Scientist: The target is a grapevine ADP-ribosyl cyclase/cyclic ADP-ribose hydrolase: MCNLISSSSTSVLRWNHDVFLSFRGEDTRYKFTDHLYAALVNKGIRTFRDDKLKRGEEIAPLLLKVIEESRLSIVVFSENYASSRWCLDELVKIMECRQKIRQILVPIFYHVDPSDLRTQKGSFEKSFASHERHGRDSKEKIQRWRAALTEASNLSGWHLFEGYESEHIKKNH

The site spans helices, strands and adjoining loops. Our starting binder is a nanobody: EVQLVESGGGLVQAGESLRLSCAASGSLEGAIIMGWYRQPPGKQREGVAAILVGLPTQYAESVKGRFAISKANAKNTVYLQMNSLRPEDTAVYYCKVYTVKGEYWGQGTQVTVSS

Co-folded model of the target and the binder:
Amino acid sequence: MCNLISSSSTSVLRWNHDVFLSFRGEDTRYKFTDHLYAALVNKGIRTFRDDKLKRGEEIAPLLLKVIEESRLSIVVFSENYASSRWCLDELVKIMECRQKIRQILVPIFYHVDPSDLRTQKGSFEKSFASHERHGRDSKEKIQRWRAALTEASNLSGWHLFEGYESEHIKKNH
Amino acid sequence: EVQLVESGGGLVQAGESLRLSCAASGSLEGAIIMGWYRQPPGKQREGVAAILVGLPTQYAESVKGRFAISKANAKNTVYLQMNSLRPEDTAVYYCKVYTVKGEYWGQGTQVTVSS
């Protein structure tokens, strides 16, 4: 799945981005993710942010390649993250790259308890019930989504229950 | 490449304070996240406090109001001030830094809080 060349010791790969941001824009668009993106860019960190404003049920193949070509991925887990098939497809790809090419994954739990992701309870339970009810995705694909969430939730990450992002930006201008 | 060395741990009584230091061998200017984890006896490692680029400091609920994380960029050092210590704060405390090039851990410093 990750298309890296089998030559092992000195990758001929050139990273097209330093950071890939995976997030649910509905939950984070105007505050957390915008501030995180601006802070990364201000530090000279090449950051890809897919806004996902356009309608679409399937992740674009080109986006999967962007994930492969990023040095690390930051995944912002939020209340409605798992309601998006696009986000879930991104997560599966990110977990694959972590496993196969040792890509760094930085999980951020934004106003969600990692135990709810691990057990798919609360808002995640509702999201998966909706996916199963719609019948658009195979049981195998839904299980891959669930497995990716469980595995990602077991990684050492950071809880963000509250944040005041605007003060940090004002201080540096 | 960054190496992290923690110091400041020790044995204290409940209610006392400790200040942990994490000295980095290189600049912390490129760090995305800097923070502290802890591993209590027989338990999994858990996040304690973090500085995330562009955001306010973050704390686990169990330490909020008692612990304070800070950094001194000129010294390439991250601090954890731990006040009103409780026996359940007993753990090995680890410094952690994420950069675009890597995830780096310190070796840990023991904090033991007796009642």

Colleague: Every structure and binding outcome here is predicted rather than measured. Numbering is sequential along each chain, with no antibody scheme. Swapped residues are always the binder's, and the partners they touch are the target's.

Scientist: Take P56V+K96L. Pro56 in CDR2 rests on target Tyr164, and Lys96 in CDR3 grazes Ser156. Is predicted binding up, down or flat?

Colleague: Down. Val56 only brushes Ile169, while Leu96 meets Trp158. The binder shifts, losing contacts with target Leu40, Leu72 and Val106, which may outweigh its gains.

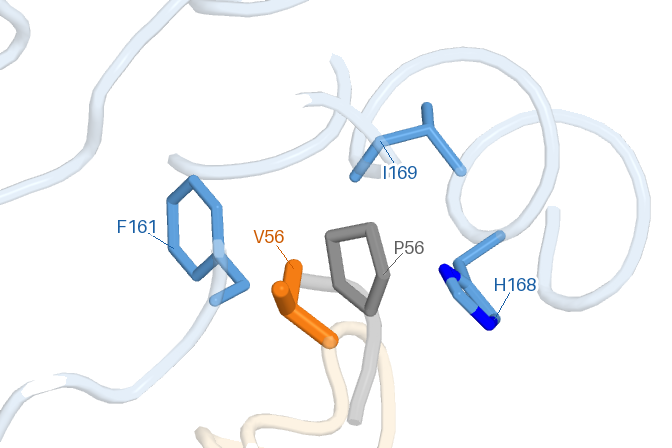
P56V near target Phe161, His168 and Ile169, with the old binder overlaid on the new pose (old side chain gray, new orange, target blue). These views use one predicted model apiece and draw its polar contacts as dashes; the text goes by what most predictions agree on, which may be fewer bonds.

Scientist: Val53 in CDR2 touches target Leu40 and Lys43; Gly102 and Glu103 in CDR3 skim Ile104. Which way does V53Y+G102Y+E103L push predicted affinity?

Colleague: Down. Tyr53 trades Leu40 for Ala39, and the other two still just skim Ile104. Binder Val100 also loses Leu72, so hydrophobic packing probably suffers.

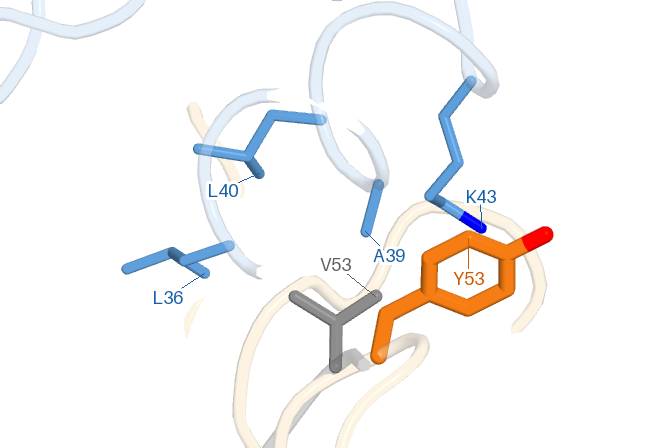
V53Y beside target Ala39, Leu40 and Lys43.

Scientist: Ala31 in CDR1 has no steady partner. In CDR3, Val100 touches target Leu72, and Lys101 grazes Arg71 and Ile104. Does A31K+V100I+K101Y weaken binding?

Colleague: No, it is predicted to strengthen it, making this candidate the incumbent we build on. Ile100 reaches Asp18, Ile45, Arg71 and Leu72, Tyr101 lies against Arg71, and Lys31 brushes Ile45. Fuller packing and less positive charge beside Arg71 may both help.

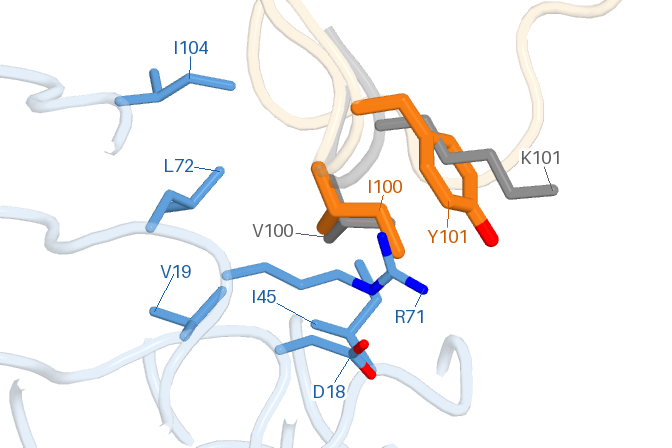
V100I+K101Y among target Asp18, Ile45, Arg71 and Leu72.

Scientist: Pro56 now touches target His168, and Gly102 skims Ile104. Tyr98 in CDR3 contacts Ile104 and Val106 and hydrogen-bonds to Ser156's backbone. Would P56Y+Y98S+G102Y be preferred?

Colleague: No, the incumbent is predicted to bind far better. No reliable pose emerges, so blaming the lost ring at 98 is conjecture.

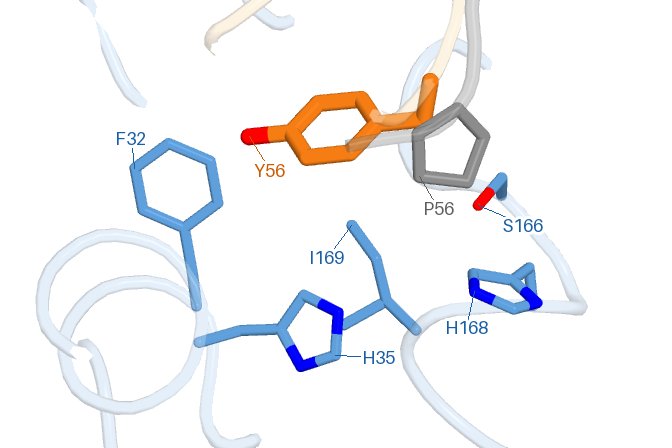
P56Y overlaid on the earlier pose, near target Phe32, His168 and Ile169.

Scientist: V53M+Y59F+I100K changes Val53, on target Leu40 and Lys43; CDR2's Tyr59, grazing Tyr164; and Ile100, nestled by Leu72. Up, down or flat?

Colleague: Far down, by prediction, with a shifted pose. Met53 adds Ala39 and Ile45, and Phe59 brushes His159 and Phe161, but Lys100 keeps only Asp18. A charge probably suits that partly hydrophobic patch poorly.

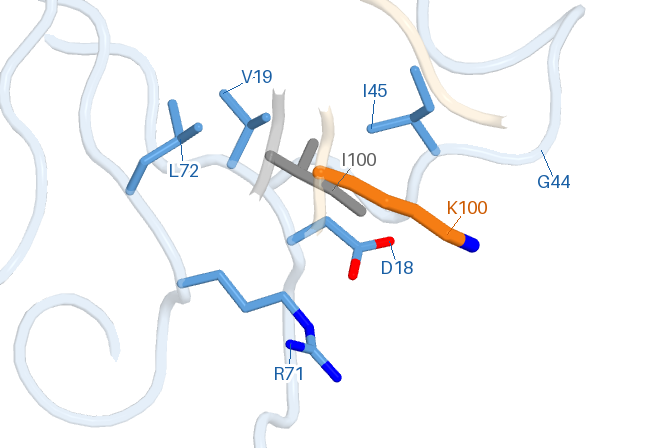
I100K near target Asp18, Ile45, Arg71 and Leu72.

Scientist: What's your view of G30S+V53L? Gly30 in CDR1 grazes target Ile45, and Val53 sits against Leu40 and Lys43.

Colleague: Computed affinity falls. Ser30 settles on Ile45 and Leu53 adds Ala39, but binder Pro56 loses His168 and binder Ile100 loses Leu72. The local gains may cost fit elsewhere.

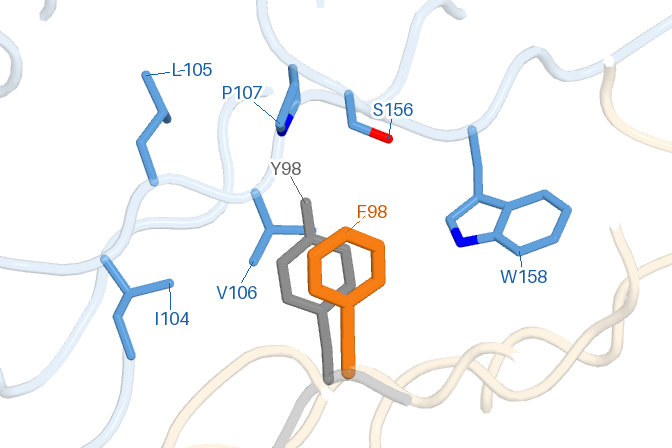
Y98F, from a separate candidate, beside target Ile104, Val106, Ser156 and Trp158.

Scientist: Is V53A+L55T+Y98F a weaker binder? Val53 meets target Leu40 and Lys43, CDR2's Leu55 covers Phe32 and His35, and Tyr98 bonds to Ser156.

Colleague: Yes, much weaker as modelled. Ala53 hardly reaches the helix, and Thr55 keeps only Phe32. Phe98 touches Val106 and Trp158 but lacks the hydroxyl for the hydrogen bond. Each loss could contribute.

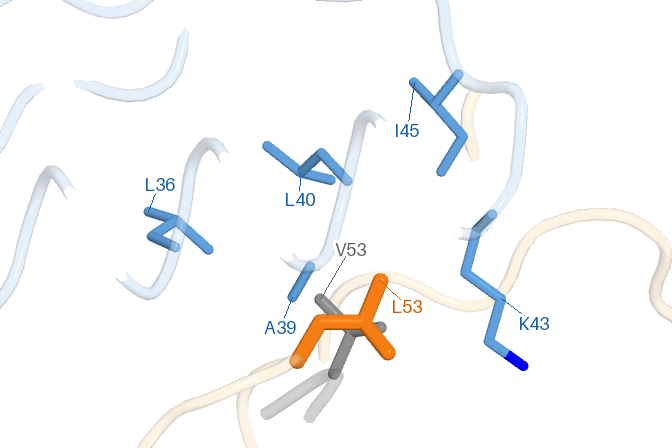
V53L, from the G30S+V53L candidate, beside target Ala39, Leu40 and Lys43.

Scientist: Would V53E+G54I+K96S beat the incumbent? Val53 leans on target Leu40 and Lys43, neighboring Gly54 skims His35 and Ala39, and Lys96 grazes Ser156.

Colleague: No, predictions strongly favor the incumbent. Ile54 meets Ala39, but Glu53 merely brushes Lys43 and Ser96 has no steady partner. The pose moves, and binder Tyr37 loses its hydrogen bond to Gly157. Glutamate seems ill suited beside Leu40, despite the nearby lysine.

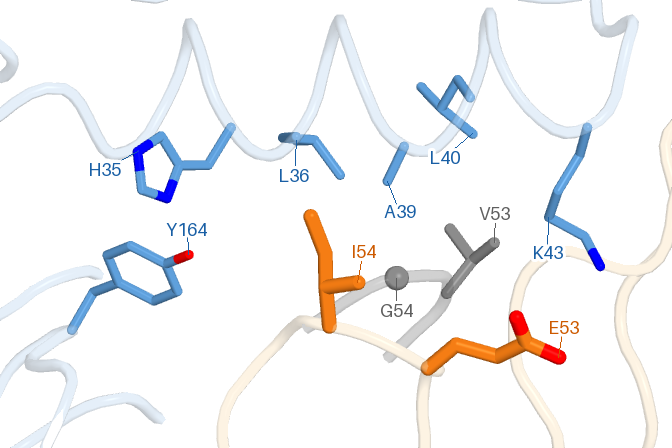
V53E+G54I near target His35, Ala39, Leu40 and Lys43.

Scientist: Gly35 in CDR1 lacks a steady partner, Gln58 in CDR2 touches target Leu160 and Tyr164, and Tyr98 holds Ile104, Val106 and Ser156. G35R+Q58E+Y98S: up, down or flat?

Colleague: Sharply down in the prediction, with no dependable pose to explain it. The new charges or the missing ring could be responsible.

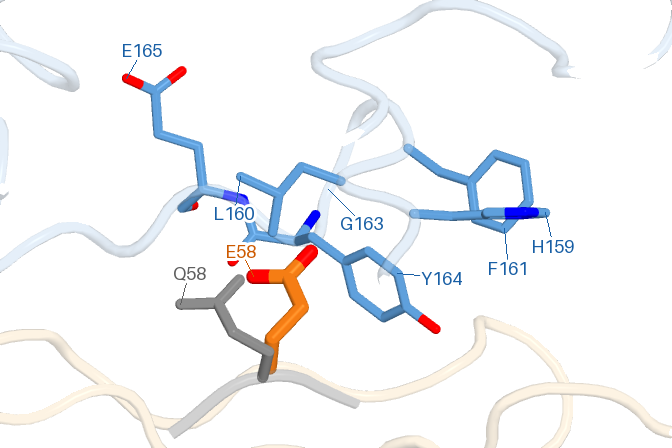
Q58E overlaid on the earlier pose, near target His159, Leu160 and Tyr164.

Scientist: Where does Q58W+Y59V push affinity? Gln58 lies on target Leu160 and Tyr164, and Tyr59 grazes the latter.

Colleague: Up, as computed, so both swaps carry forward. Trp58 spreads over Trp158, His159 and Leu160 and hydrogen-bonds to His159's backbone, while Val59 has no steady contact. The broad ring plausibly suits this strand, though neither swap is tested alone.

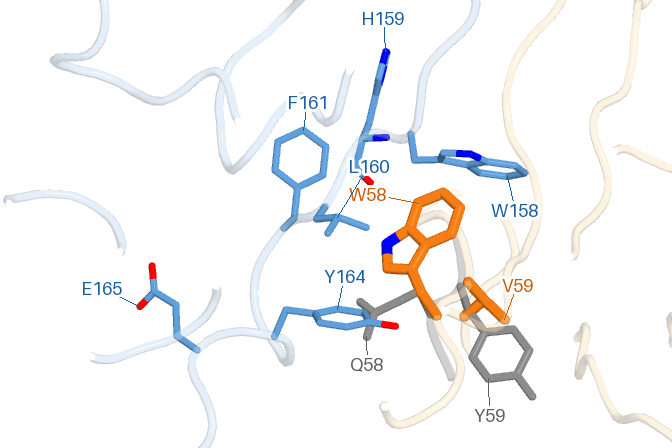
Q58W+Y59V beside target Trp158, His159, Leu160 and Tyr164.

Scientist: Ile32 in CDR1 touches target Leu40 and Leu72; Leu55 covers Phe32, His35, Leu36 and Ala39; Trp58 spans that strand. Does I32V+L55G+W58I weaken binding?

Colleague: Yes, it is predicted to. Val32 keeps only Leu40, Gly55 loses steady contact, and Ile58 retains just Leu160. The smaller residues probably bury less surface.

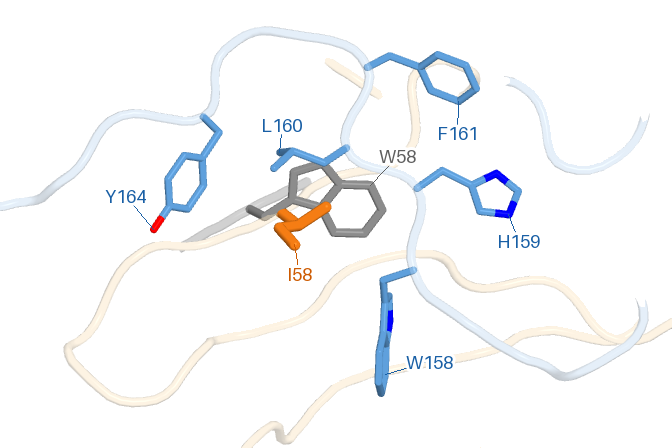
W58I near target Trp158, His159 and Leu160.

Scientist: Is I33F+V53M+W58V preferable? Ile33 in CDR1 rests on target Trp158, Val53 on Leu40 and Lys43, and Trp58 along Trp158 to Leu160.

Colleague: No, the incumbent is expected to bind better. Phe33 keeps Trp158 and Met53 adds Ala39 and Ile45, but Val58 holds only Leu160. Reduced strand coverage may be the cost.

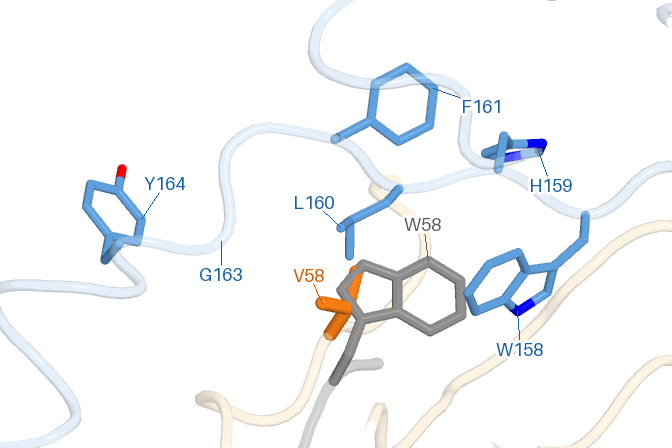
W58V beside target Trp158, His159 and Leu160.

Scientist: Gly54 skims target Ala39, and Trp58 covers Trp158 to Leu160. Up, down or flat for G54V+W58G?

Colleague: Modelled binding goes down. Val54 only brushes Ala39 and Lys43. Gly58 bonds to His159 backbone to backbone, suggesting that a hydrogen bond cannot replace the ring's packing.

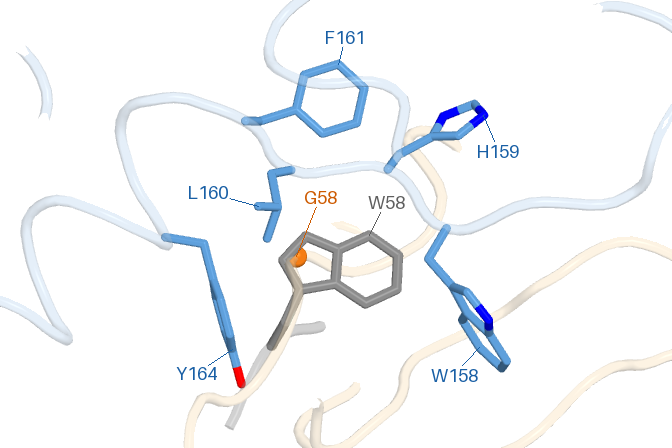
W58G near target Trp158, His159 and Leu160.

Scientist: How do you read G35A+Y98S? Gly35 now grazes target Trp158, and Tyr98 engages Ile104, Val106 and Ser156.

Colleague: Predicted affinity drops. Ala35 meets Trp158, but Ser98 just skims Val106, and binder Ile32 loses Leu40 and Leu72. The tyrosine may support packing beyond its own contacts.

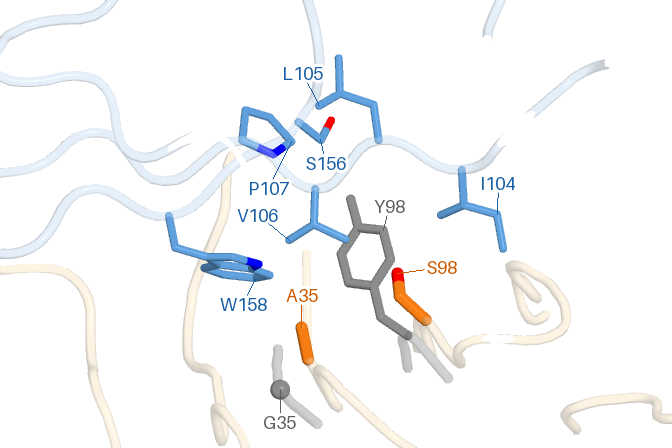
G35A+Y98S among target Ile104, Val106, Ser156 and Trp158.

Scientist: Does I32W+V53W+I100V make a weaker binder? Ile32 touches target Leu40 and Leu72; Val53, Leu40 and Lys43; Ile100, Asp18, Arg71 and Leu72.

Colleague: Yes, far weaker by prediction, without a trustworthy pose. Two tryptophans might crowd Leu40, but there are no contacts to confirm that.

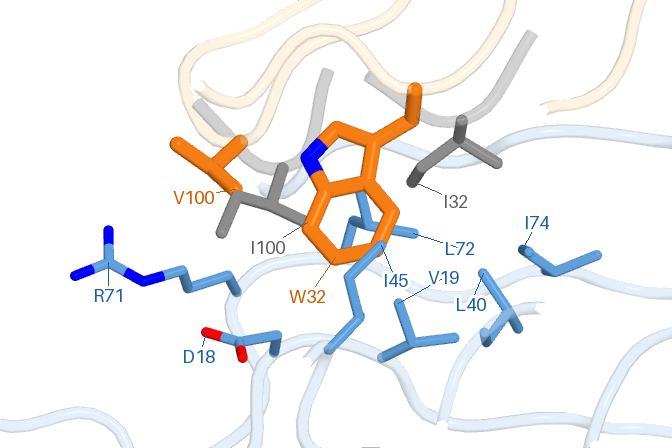
I32W+I100V overlaid on the earlier pose, near target Asp18, Leu40, Arg71 and Leu72.

Scientist: Would A50F+V53I+G102M be preferred? Ala50 in CDR2 touches target Trp158, Val53 meets Leu40 and Lys43, and Gly102 skims Ile104.

Colleague: No, the incumbent's computed binding is far better. All three keep their partners, while binder Pro56 loses Ile169 and binder Trp105 loses Ser156. The contacts don't readily explain so large a drop.

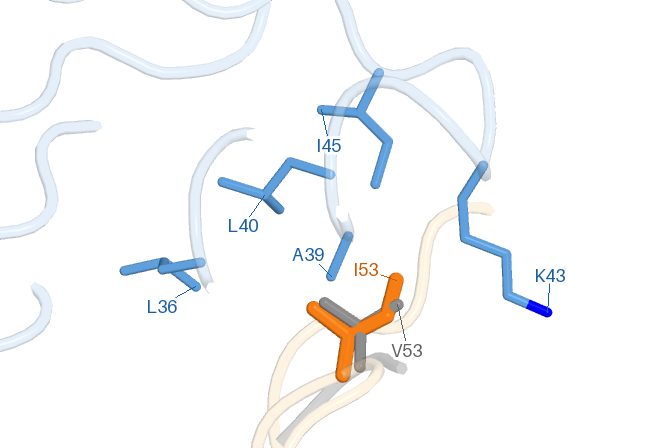
V53I beside target Ala39, Leu40 and Lys43.

Scientist: V53Q+L55Y replaces Val53, on target Leu40 and Lys43, and Leu55, on Phe32, His35, Leu36 and Ala39. Up, down or flat?

Colleague: Far down, as predicted. Gln53 keeps only Lys43, and Tyr55 only Phe32 and His35. These more polar side chains probably fit the helix's hydrophobic face poorly.

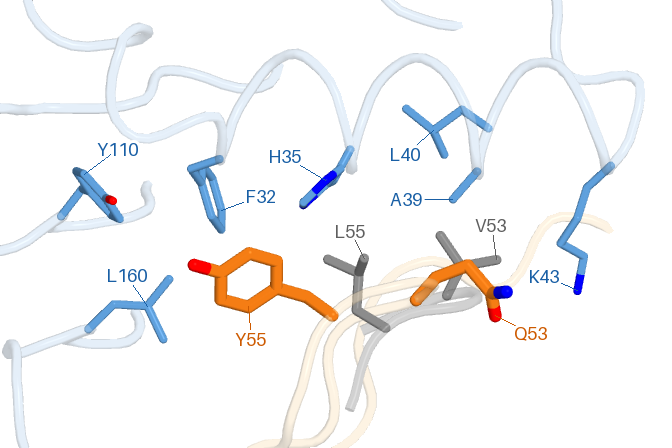
V53Q+L55Y near target Phe32, His35, Leu40 and Lys43.

Scientist: Which design comes out best overall?

Colleague: The one carrying A31K+Q58W+Y59V+V100I+K101Y, which has a confidently modelled interface and is predicted to bind far better than the start: EVQLVESGGGLVQAGESLRLSCAASGSLEGKIIMGWYRQPPGKQREGVAAILVGLPTWVAESVKGRFAISKANAKNTVYLQMNSLRPEDTAVYYCKVYTIYGEYWGQGTQVTVSS

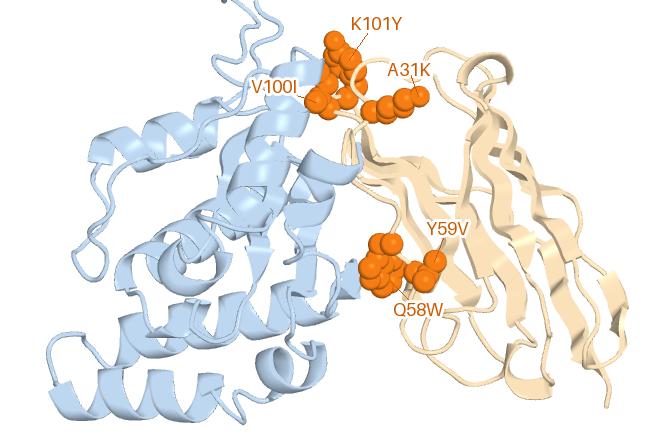
The final complex, with the target pale blue, the binder pale orange and side chains that differ from the start as orange spheres.

Scientist: So what does this target want from a binder?

Colleague: The predictions favor aromatics against its strands: binder Trp58 along target Trp158 to Leu160, and binder Tyr98 on Ile104 and Val106, bonding to Ser156. Binder Ile33, Tyr37 and small Ala50 surround target Trp158. Its helical face suits aliphatic side chains, as in binder Ile32, Leu52, Val53 and Leu55. In CDR3, the predictions favor Ile100 by target Leu72, and Tyr101 against target Arg71.

They discourage shrinking binder positions 55, 58 or 98, putting charge at 53 or 100, and trading established packing for new contacts. Every candidate replacing Val53 fares worse, but all these swaps come in groups, so each position's share remains an inference.